# Substitutions at the interface of a nanobody and a phage protein

The target is a phage protein: MIELELKVEGKKKTFKQQDVSARAMRECIKFYEKAEKEELSDLDAIDAMIAIVADIFQDPAVTFDSILDGLSGNELVPVLQNVFEQMNDLGSDEKKQPSKKKK

The starting nanobody (VHH), numbered sequentially along its chain: QVQLVESGGGLVQAGGSLRLSCAASGFTTSIYALNWFRRAPGKEREFVAAIIVIGGSTFYTDSVQGRFTISRDHAKNTVSLQMNSLRPEDTAVYYCAAKELPIGRTKYYWGQGTRVTVSA

Here is the predicted structure of the unmutated complex.
Amino acid sequence: MIELELKVEGKKKTFKQQDVSARAMRECIKFYEKAEKEELSDLDAIDAMIAIVADIFQDPAVTFDSILDGLSGNELVPVLQNVFEQMNDLGSDEKKQPSKKKK
Amino acid sequence: QVQLVESGGGLVQAGGSLRLSCAASGFTTSIYALNWFRRAPGKEREFVAAIIVIGGSTFYTDSVQGRFTISRDHAKNTVSLQMNSLRPEDTAVYYCAAKELPIGRTKYYWGQGTRVTVSA
Repeated sequence: MIELELKVEGKKKTFKQQDVSARAMRECIKFYEKAEKEELSDLDAIDAMIAIVADIFQDPAVTFDSILDGLSGNELVPVLQNVFEQMNDLGSDEKKQPSKKKK
Repeated sequence: QVQLVESGGGLVQAGGSLRLSCAASGFTTSIYALNWFRRAPGKEREFVAAIIVIGGSTFYTDSVQGRFTISRDHAKNTVSLQMNSLRPEDTAVYYCAAKELPIGRTKYYWGQGTRVTVSA
């Protein structure tokens, strides 16, 4: 499950998304391909990440503009990183291990 | 802190195979791609293969396409490079790399390298 907290109408609101759609996944792959080829400026990367986050959350309240409006300037990058870290965990479905403590 | 340790290098005859492994410790969810690079004597380090953590997409430089396979073991937090049909021009030091999310400054974490020598 992927979570995003935004300020909406002065109040903090948490949005949750269980799965990543095929459309959002395709956009992530395209974004990572460009990043791997070093074809993105920092601004282009930030804008692409905002657009992808808006695509991930299938809630119509989560849009490119509402993400920008709902975060302070110094929150933007950390929040985007956090959503992408959560998405990376989902993309590793086979990685889930049982408990590590065995003694 | 991310640490990468390569293993599996050695001397092999042309047409042979080797499997390189890279063990990651301190791995964070900010890593979006795992790569192999190589540096032949007297040359610049060049891209060999990449695997994108989300979705598992793979990319290869043209000269290794169809011969090399990058793979990731999520449980052991390792990335591997299966190298088949090896040629003398594949001789190089092979480096594992991890790339953080491309926001702000792109950060690479590099292993120390493992040497592969392919004899004719």

All structures and binding outcomes here are computed predictions, and none has been measured.

## CDR2 and the target helix bearing Y32 and E36

The first variant is I54->F in CDR2, where the binder's isoleucine rests against target M25, Y32 and M87. Against the target, it is predicted to perform on par with the starting design. Phenylalanine keeps those neighbors and also reaches target C28 and G91. This largely nonpolar patch seems to have room for a ring without rewarding the extra bulk. The starting sequence remains the working design.

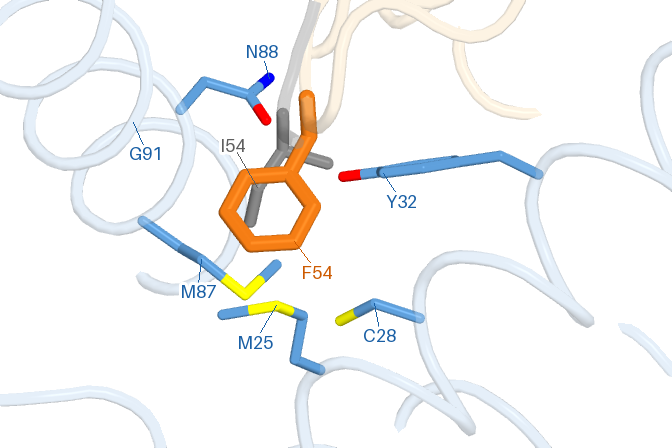
I54->F, with the old side chain in gray, the new one in orange, and target M25, C28, Y32, M87, N88 and G91 in blue. Only one of the repeated predictions is pictured each time, with dashes for its possible hydrogen bonds; a bond that most other predictions lack is treated as absent in the text.

A50->H replaces a CDR2 alanine that only grazes target E36. The substitution is a predicted loss for binding. No reliable pose emerges, so there are no new contacts to read. An imidazole ring may need more space than is available beside the glutamate, and the binder keeps A50.

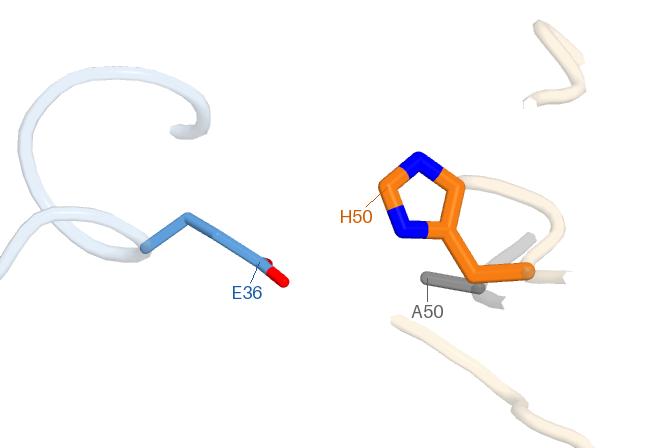
A50->H in the binder, shown with target E36.

I52->L/K99->Y alters two loops. In CDR2, I52 lies against target Y32, while K99 in CDR3 forms a salt bridge with target E36. Together, the changes decrease the binder's predicted affinity for the target, and the complex cannot be placed with confidence. Tyrosine lacks the charge for a salt bridge, and leucine branches differently from isoleucine. Either could matter, but the pair does not separate them, and neither is kept.

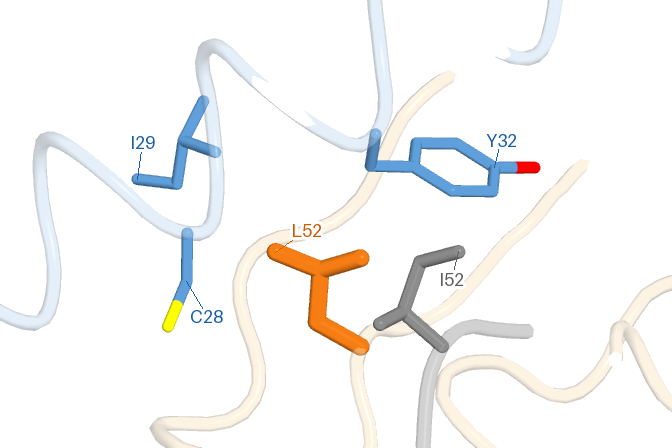
The I52->L substitution, shown with target C28, I29 and Y32.

## CDR1 and its neighbors

Y32->L changes the binder's own Y32, a CDR1 residue that contacts target Y32 and A35. In the model, it appears to improve binding to the target. The pose shifts, and the leucine sits against target Y32 and E36. Binder V53 now meets target Y32, binder I54 trades target M25 for I29, and binder K99 gains a hydrogen bond to the backbone of target E36. Binder T29 and P102 lose contact with target E85 and F31, respectively. The benefit may come from this overall reseating more than from the leucine's own contacts. Y32->L enters the working design.

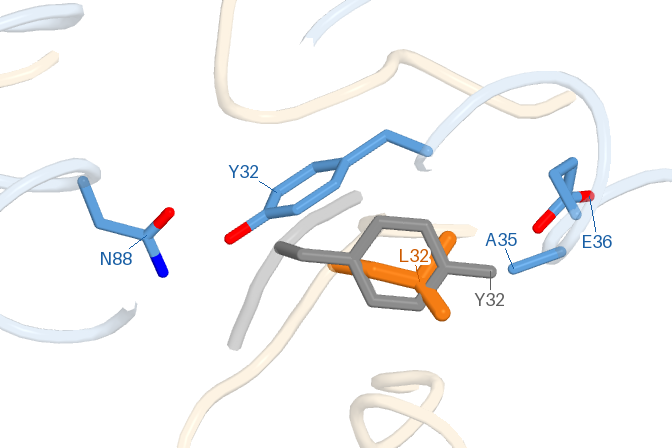
Y32->L in the binder, shown with target Y32, A35, E36 and N88.

S30->L replaces a CDR1 serine that hydrogen-bonds to the backbone of target Q81. Next to the working design, this variant is predicted to bind worse. Leucine touches target Q81, F84 and E85, but its side chain cannot make the hydrogen bond. Elsewhere, binder I54 moves from target I29 to C28, framework H74 leaves target S92, and binder L101 leaves target F84. The larger side chain may gain its contacts at the expense of existing ones, so S30 stays.

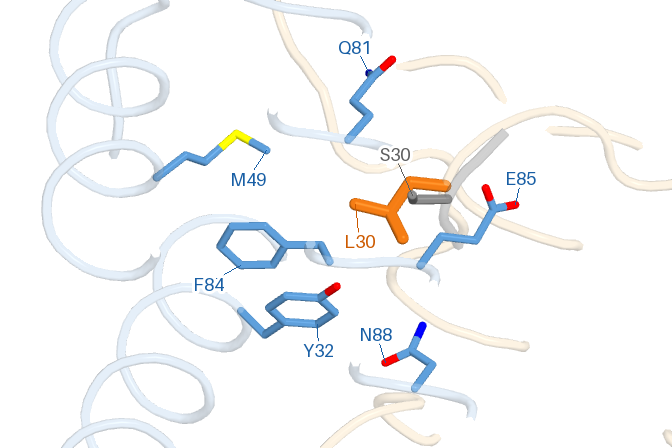
S30->L, shown with target Y32, M49, Q81, F84, E85 and N88.

A33->S adds a hydroxyl to a CDR1 alanine that makes only glancing contact with target E36. Against the target, the variant is computed to perform better than the working design. The serine hydrogen-bonds to E36. Binder I52 picks up target E33 as binder F59 releases it, while binder I54 loses target M87 and binder I103 loses target Q81. A small donor plausibly suits this site because it can partner the carboxylate while adding little volume. A33->S is carried forward alongside Y32->L.

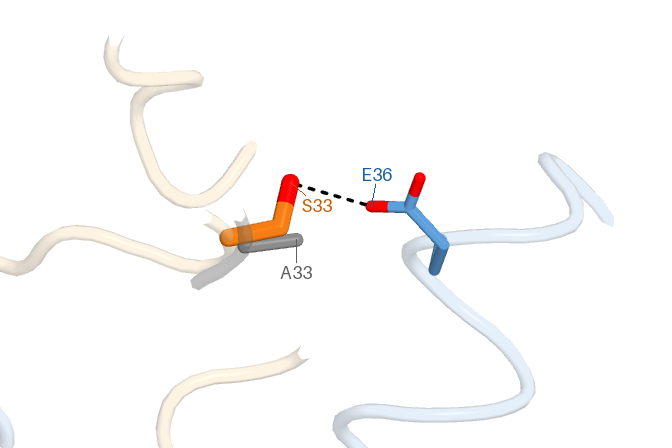
A33->S in the binder, shown with target E36.

I31->L exchanges isomers at a CDR1 position that scarcely reaches target Y32. It is binding-neutral in the prediction. Leucine is just as marginal a contact, which probably explains why the branching matters so little. The working design keeps I31.

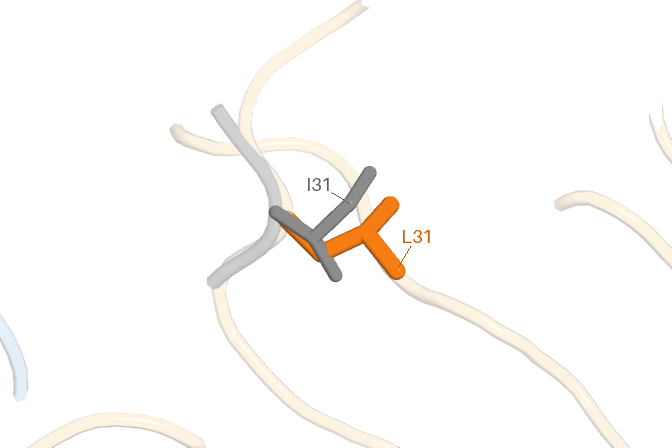
I31->L in the binder, with no target residue near enough to be drawn.

S30->N puts an amide in place of the serine, which in the current pose leans on target Q81. The change does not appreciably alter the binder's modelled affinity. Asparagine contacts target Q81 and E85 and hydrogen-bonds to their backbones, while binder H74 loses target S92. Set beside the leucine variant, this suggests that a compact polar residue is tolerated here, although additional hydrogen bonds need not bring a net gain. S30 is retained.

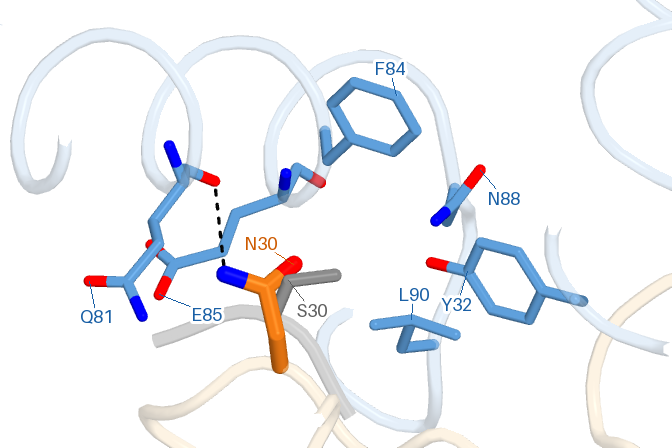
S30->N, shown with target Y32, Q81, F84, E85, N88 and L90.

S33->I/G55->N replaces both the serine bonded to target E36 and a CDR2 glycine that brushes target I29. In the model, the pair appears to impair binding severely, and no dependable pose results. Isoleucine would put nonpolar bulk beside a carboxylate, and asparagine could restrict a loop conformation that glycine allows. This variant alone cannot apportion the loss, and both substitutions are dropped.

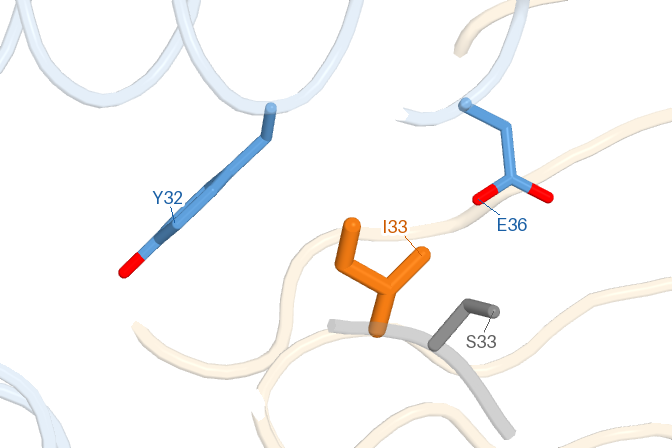
The S33->I substitution, shown with target Y32 and E36.

## Around the target's acidic residues D42 and E36

G104->P changes a CDR3 glycine whose backbone hydrogen-bonds to target D42. Next to the working design, the variant is expected to bind about equally well. Proline has no backbone NH to donate and simply rests against D42. That contact, or a stiffer loop, may offset the missing bond. G104 stays.

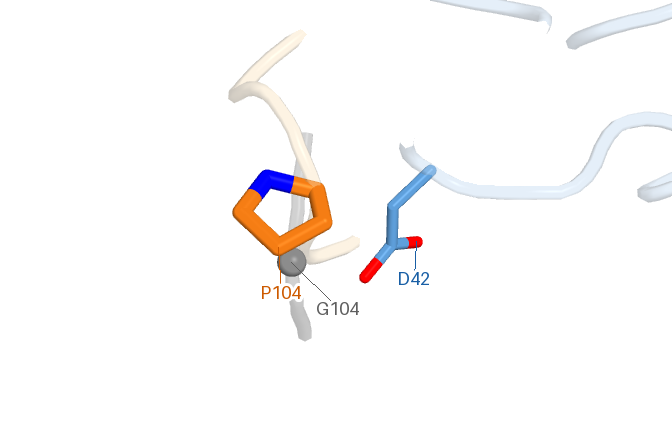
G104->P in the binder, shown with target D42.

S33->L changes only the CDR1 serine that donates a hydrogen bond to target E36. Against the target, this variant is predicted to perform far worse than the working design, and its placement is uncertain. Here the loss can be assigned to position 33. With serine ahead of alanine, and both the leucine variant and the isoleucine-containing pair far behind serine, the site appears to need a small residue, preferably a donor. S33 is kept.

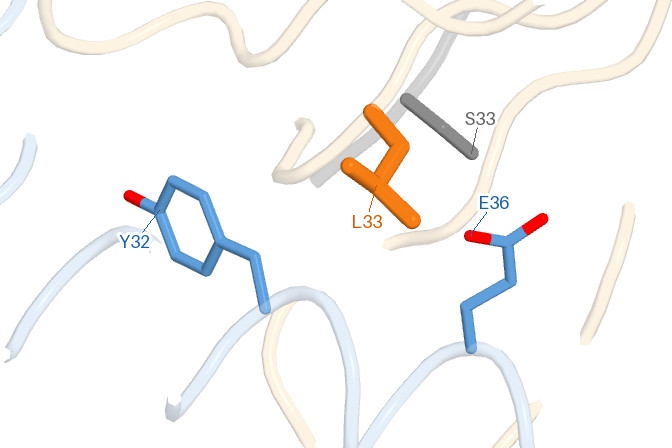
S33->L, shown with target Y32 and E36.

I52->Y introduces a phenol ring where the CDR2 isoleucine nestles against target Y32, E33 and E36. It is a large predicted loss for binding. There is no trustworthy pose from which to read contacts, but a long, rigid ring may not fit so close to the target helix. The earlier pair containing I52->L is compatible with a shape-sensitive site without proving it. I52 remains.

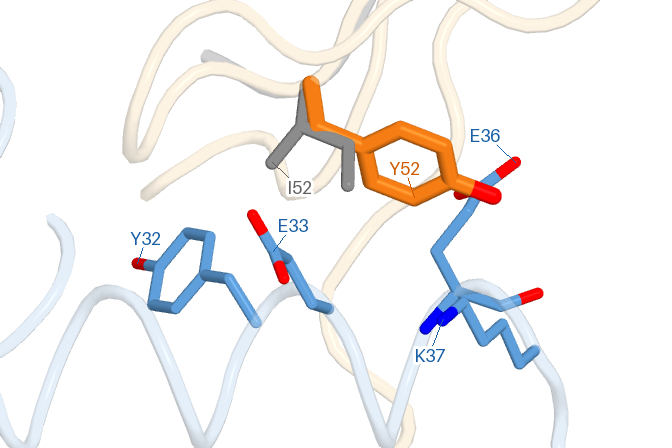
I52->Y, with the variant laid onto the working design's pose beside target Y32, E33, E36 and K37.

N35->K places a positive charge at a CDR1 position that has only slight contact with target E36. The change leaves the binder's computed affinity essentially unaltered, even though the lysine forms a salt bridge with E36. The cost of taking water away from the charges may cancel their attraction, or binder K99 may already supply most of the benefit. The working design keeps N35.

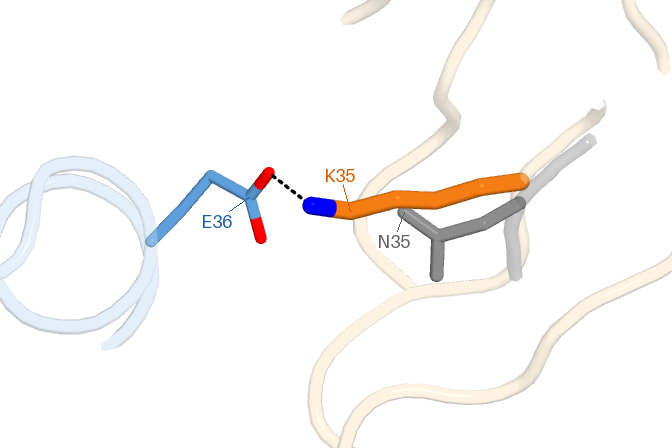
N35->K in the binder, shown with target E36.

## CDR1 and CDR3 along the target's V77 to D89 stretch

T29->R lengthens a CDR1 residue that sits just within reach of target E85. It appears to have little or no effect on predicted binding. The arginine lies along E85, and its backbone hydrogen-bonds to target N88. Threonine makes that backbone bond in the starting design too, so the arginine may add little of its own in this pose. The working design is unchanged.

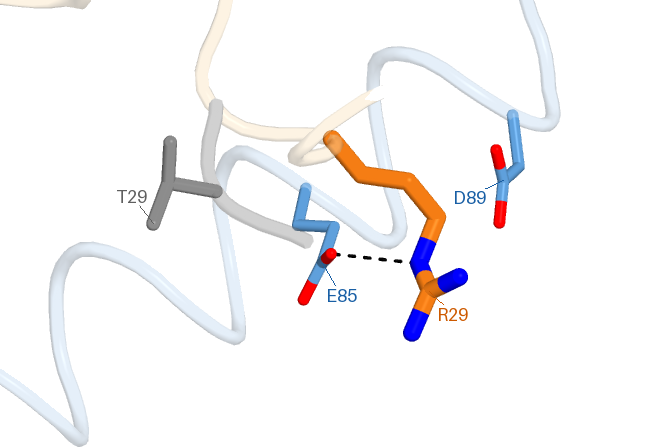
T29->R, with the old binder laid onto the new pose beside target E85 and D89.

I103->P alters a CDR3 isoleucine in contact with target D42, I46, M49 and V77. Next to the working design, the variant is predicted to bind far better. Proline keeps D42, I46 and V77 but not M49, and neighboring binder P102 gains target A45. These modest differences do not explain so large an effect. One possibility is that consecutive prolines hold the loop in a shape suited to this mostly hydrophobic surface. I103->P joins Y32->L and A33->S in the working design.

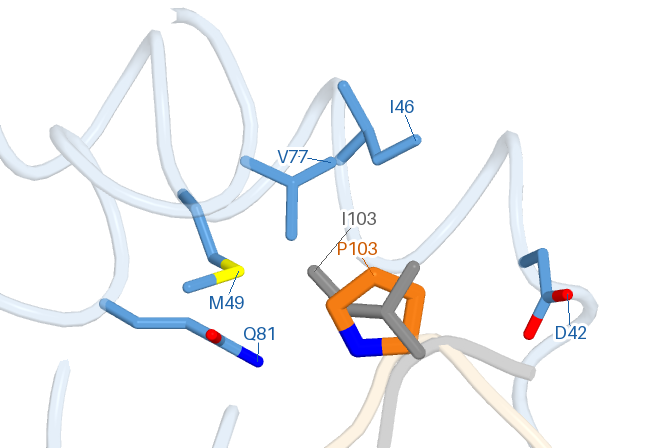
I103->P, shown with target D42, I46, M49, V77 and Q81.

T29->R/L32->Y combines the arginine with a return to tyrosine at binder position 32. Beforehand, T29 skims target E85, and L32 contacts target Y32, A35 and E36. Against the target, the variant is predicted to perform better than the working design.

The pose shifts. Binder R29 lies against target E85 and D89, forms a salt bridge with D89, and hydrogen-bonds through its backbone to target N88. Binder Y32 keeps the leucine's neighbors and adds hydrogen bonds to the backbones of target A35 and E36. Binder F27, A50 and I54 gain target E85, E36 and M25, respectively. Meanwhile, binder S30 loses a hydrogen bond to the backbone of target Q81, and binder I52 and V53 lose target E33 and Y32.

In earlier backgrounds, arginine alone is neutral and leucine outranks tyrosine. The two substitutions may therefore cooperate, or they may depend on the S33 and P103 now in the binder. Neither can be credited alone, and both are carried forward.

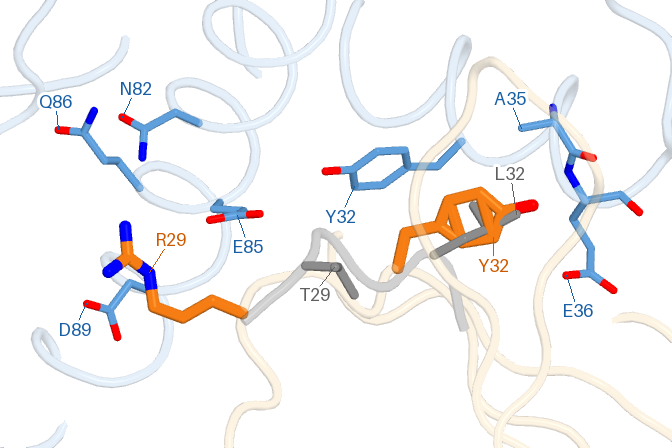
T29->R/L32->Y, shown with target Y32, A35, E36, N82, E85, Q86 and D89.

## The whole interface

The best design overall differs from the start by T29->R/A33->S/I103->P. It is predicted to bind far better than the starting design, and its interface is modelled with confidence.

Its sequence is: QVQLVESGGGLVQAGGSLRLSCAASGFTRSIYSLNWFRRAPGKEREFVAAIIVIGGSTFYTDSVQGRFTISRDHAKNTVSLQMNSLRPEDTAVYYCAAKELPPGRTKYYWGQGTRVTVSA

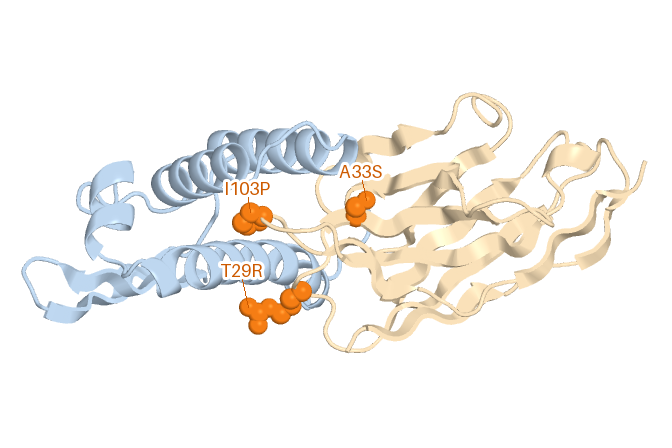
The whole final complex, with the target in pale blue, the binder in pale orange and the side chains that differ from the start as orange spheres.

The predictions favor a binder that surrounds target E36 with well-fitted polar partners: a small hydroxyl at binder position 33, the positive charge of K99 and, in the final background, a tyrosine at 32 that reaches the target backbone. Beside this polar center, binder I52, I54 and L101 provide nonpolar cover for target Y32, and position 54 accepts either isoleucine or phenylalanine.

In CDR3, the predictions strongly favor proline at 103, against target I46, M49 and V77, while position 104 accepts glycine or proline beside target D42. In CDR1, they favor a compact polar residue at 30 and, when accompanied by the other final residues, an arginine at 29 directed toward target D89.

The changes to avoid are those that add bulk where the binder already sits close to the target: leucine at 30 or 33, histidine at 50 and tyrosine at 52. Extra contacts alone, even a new salt bridge, do not reliably raise predicted affinity, so each side chain is best judged together with the pose and the residues around it.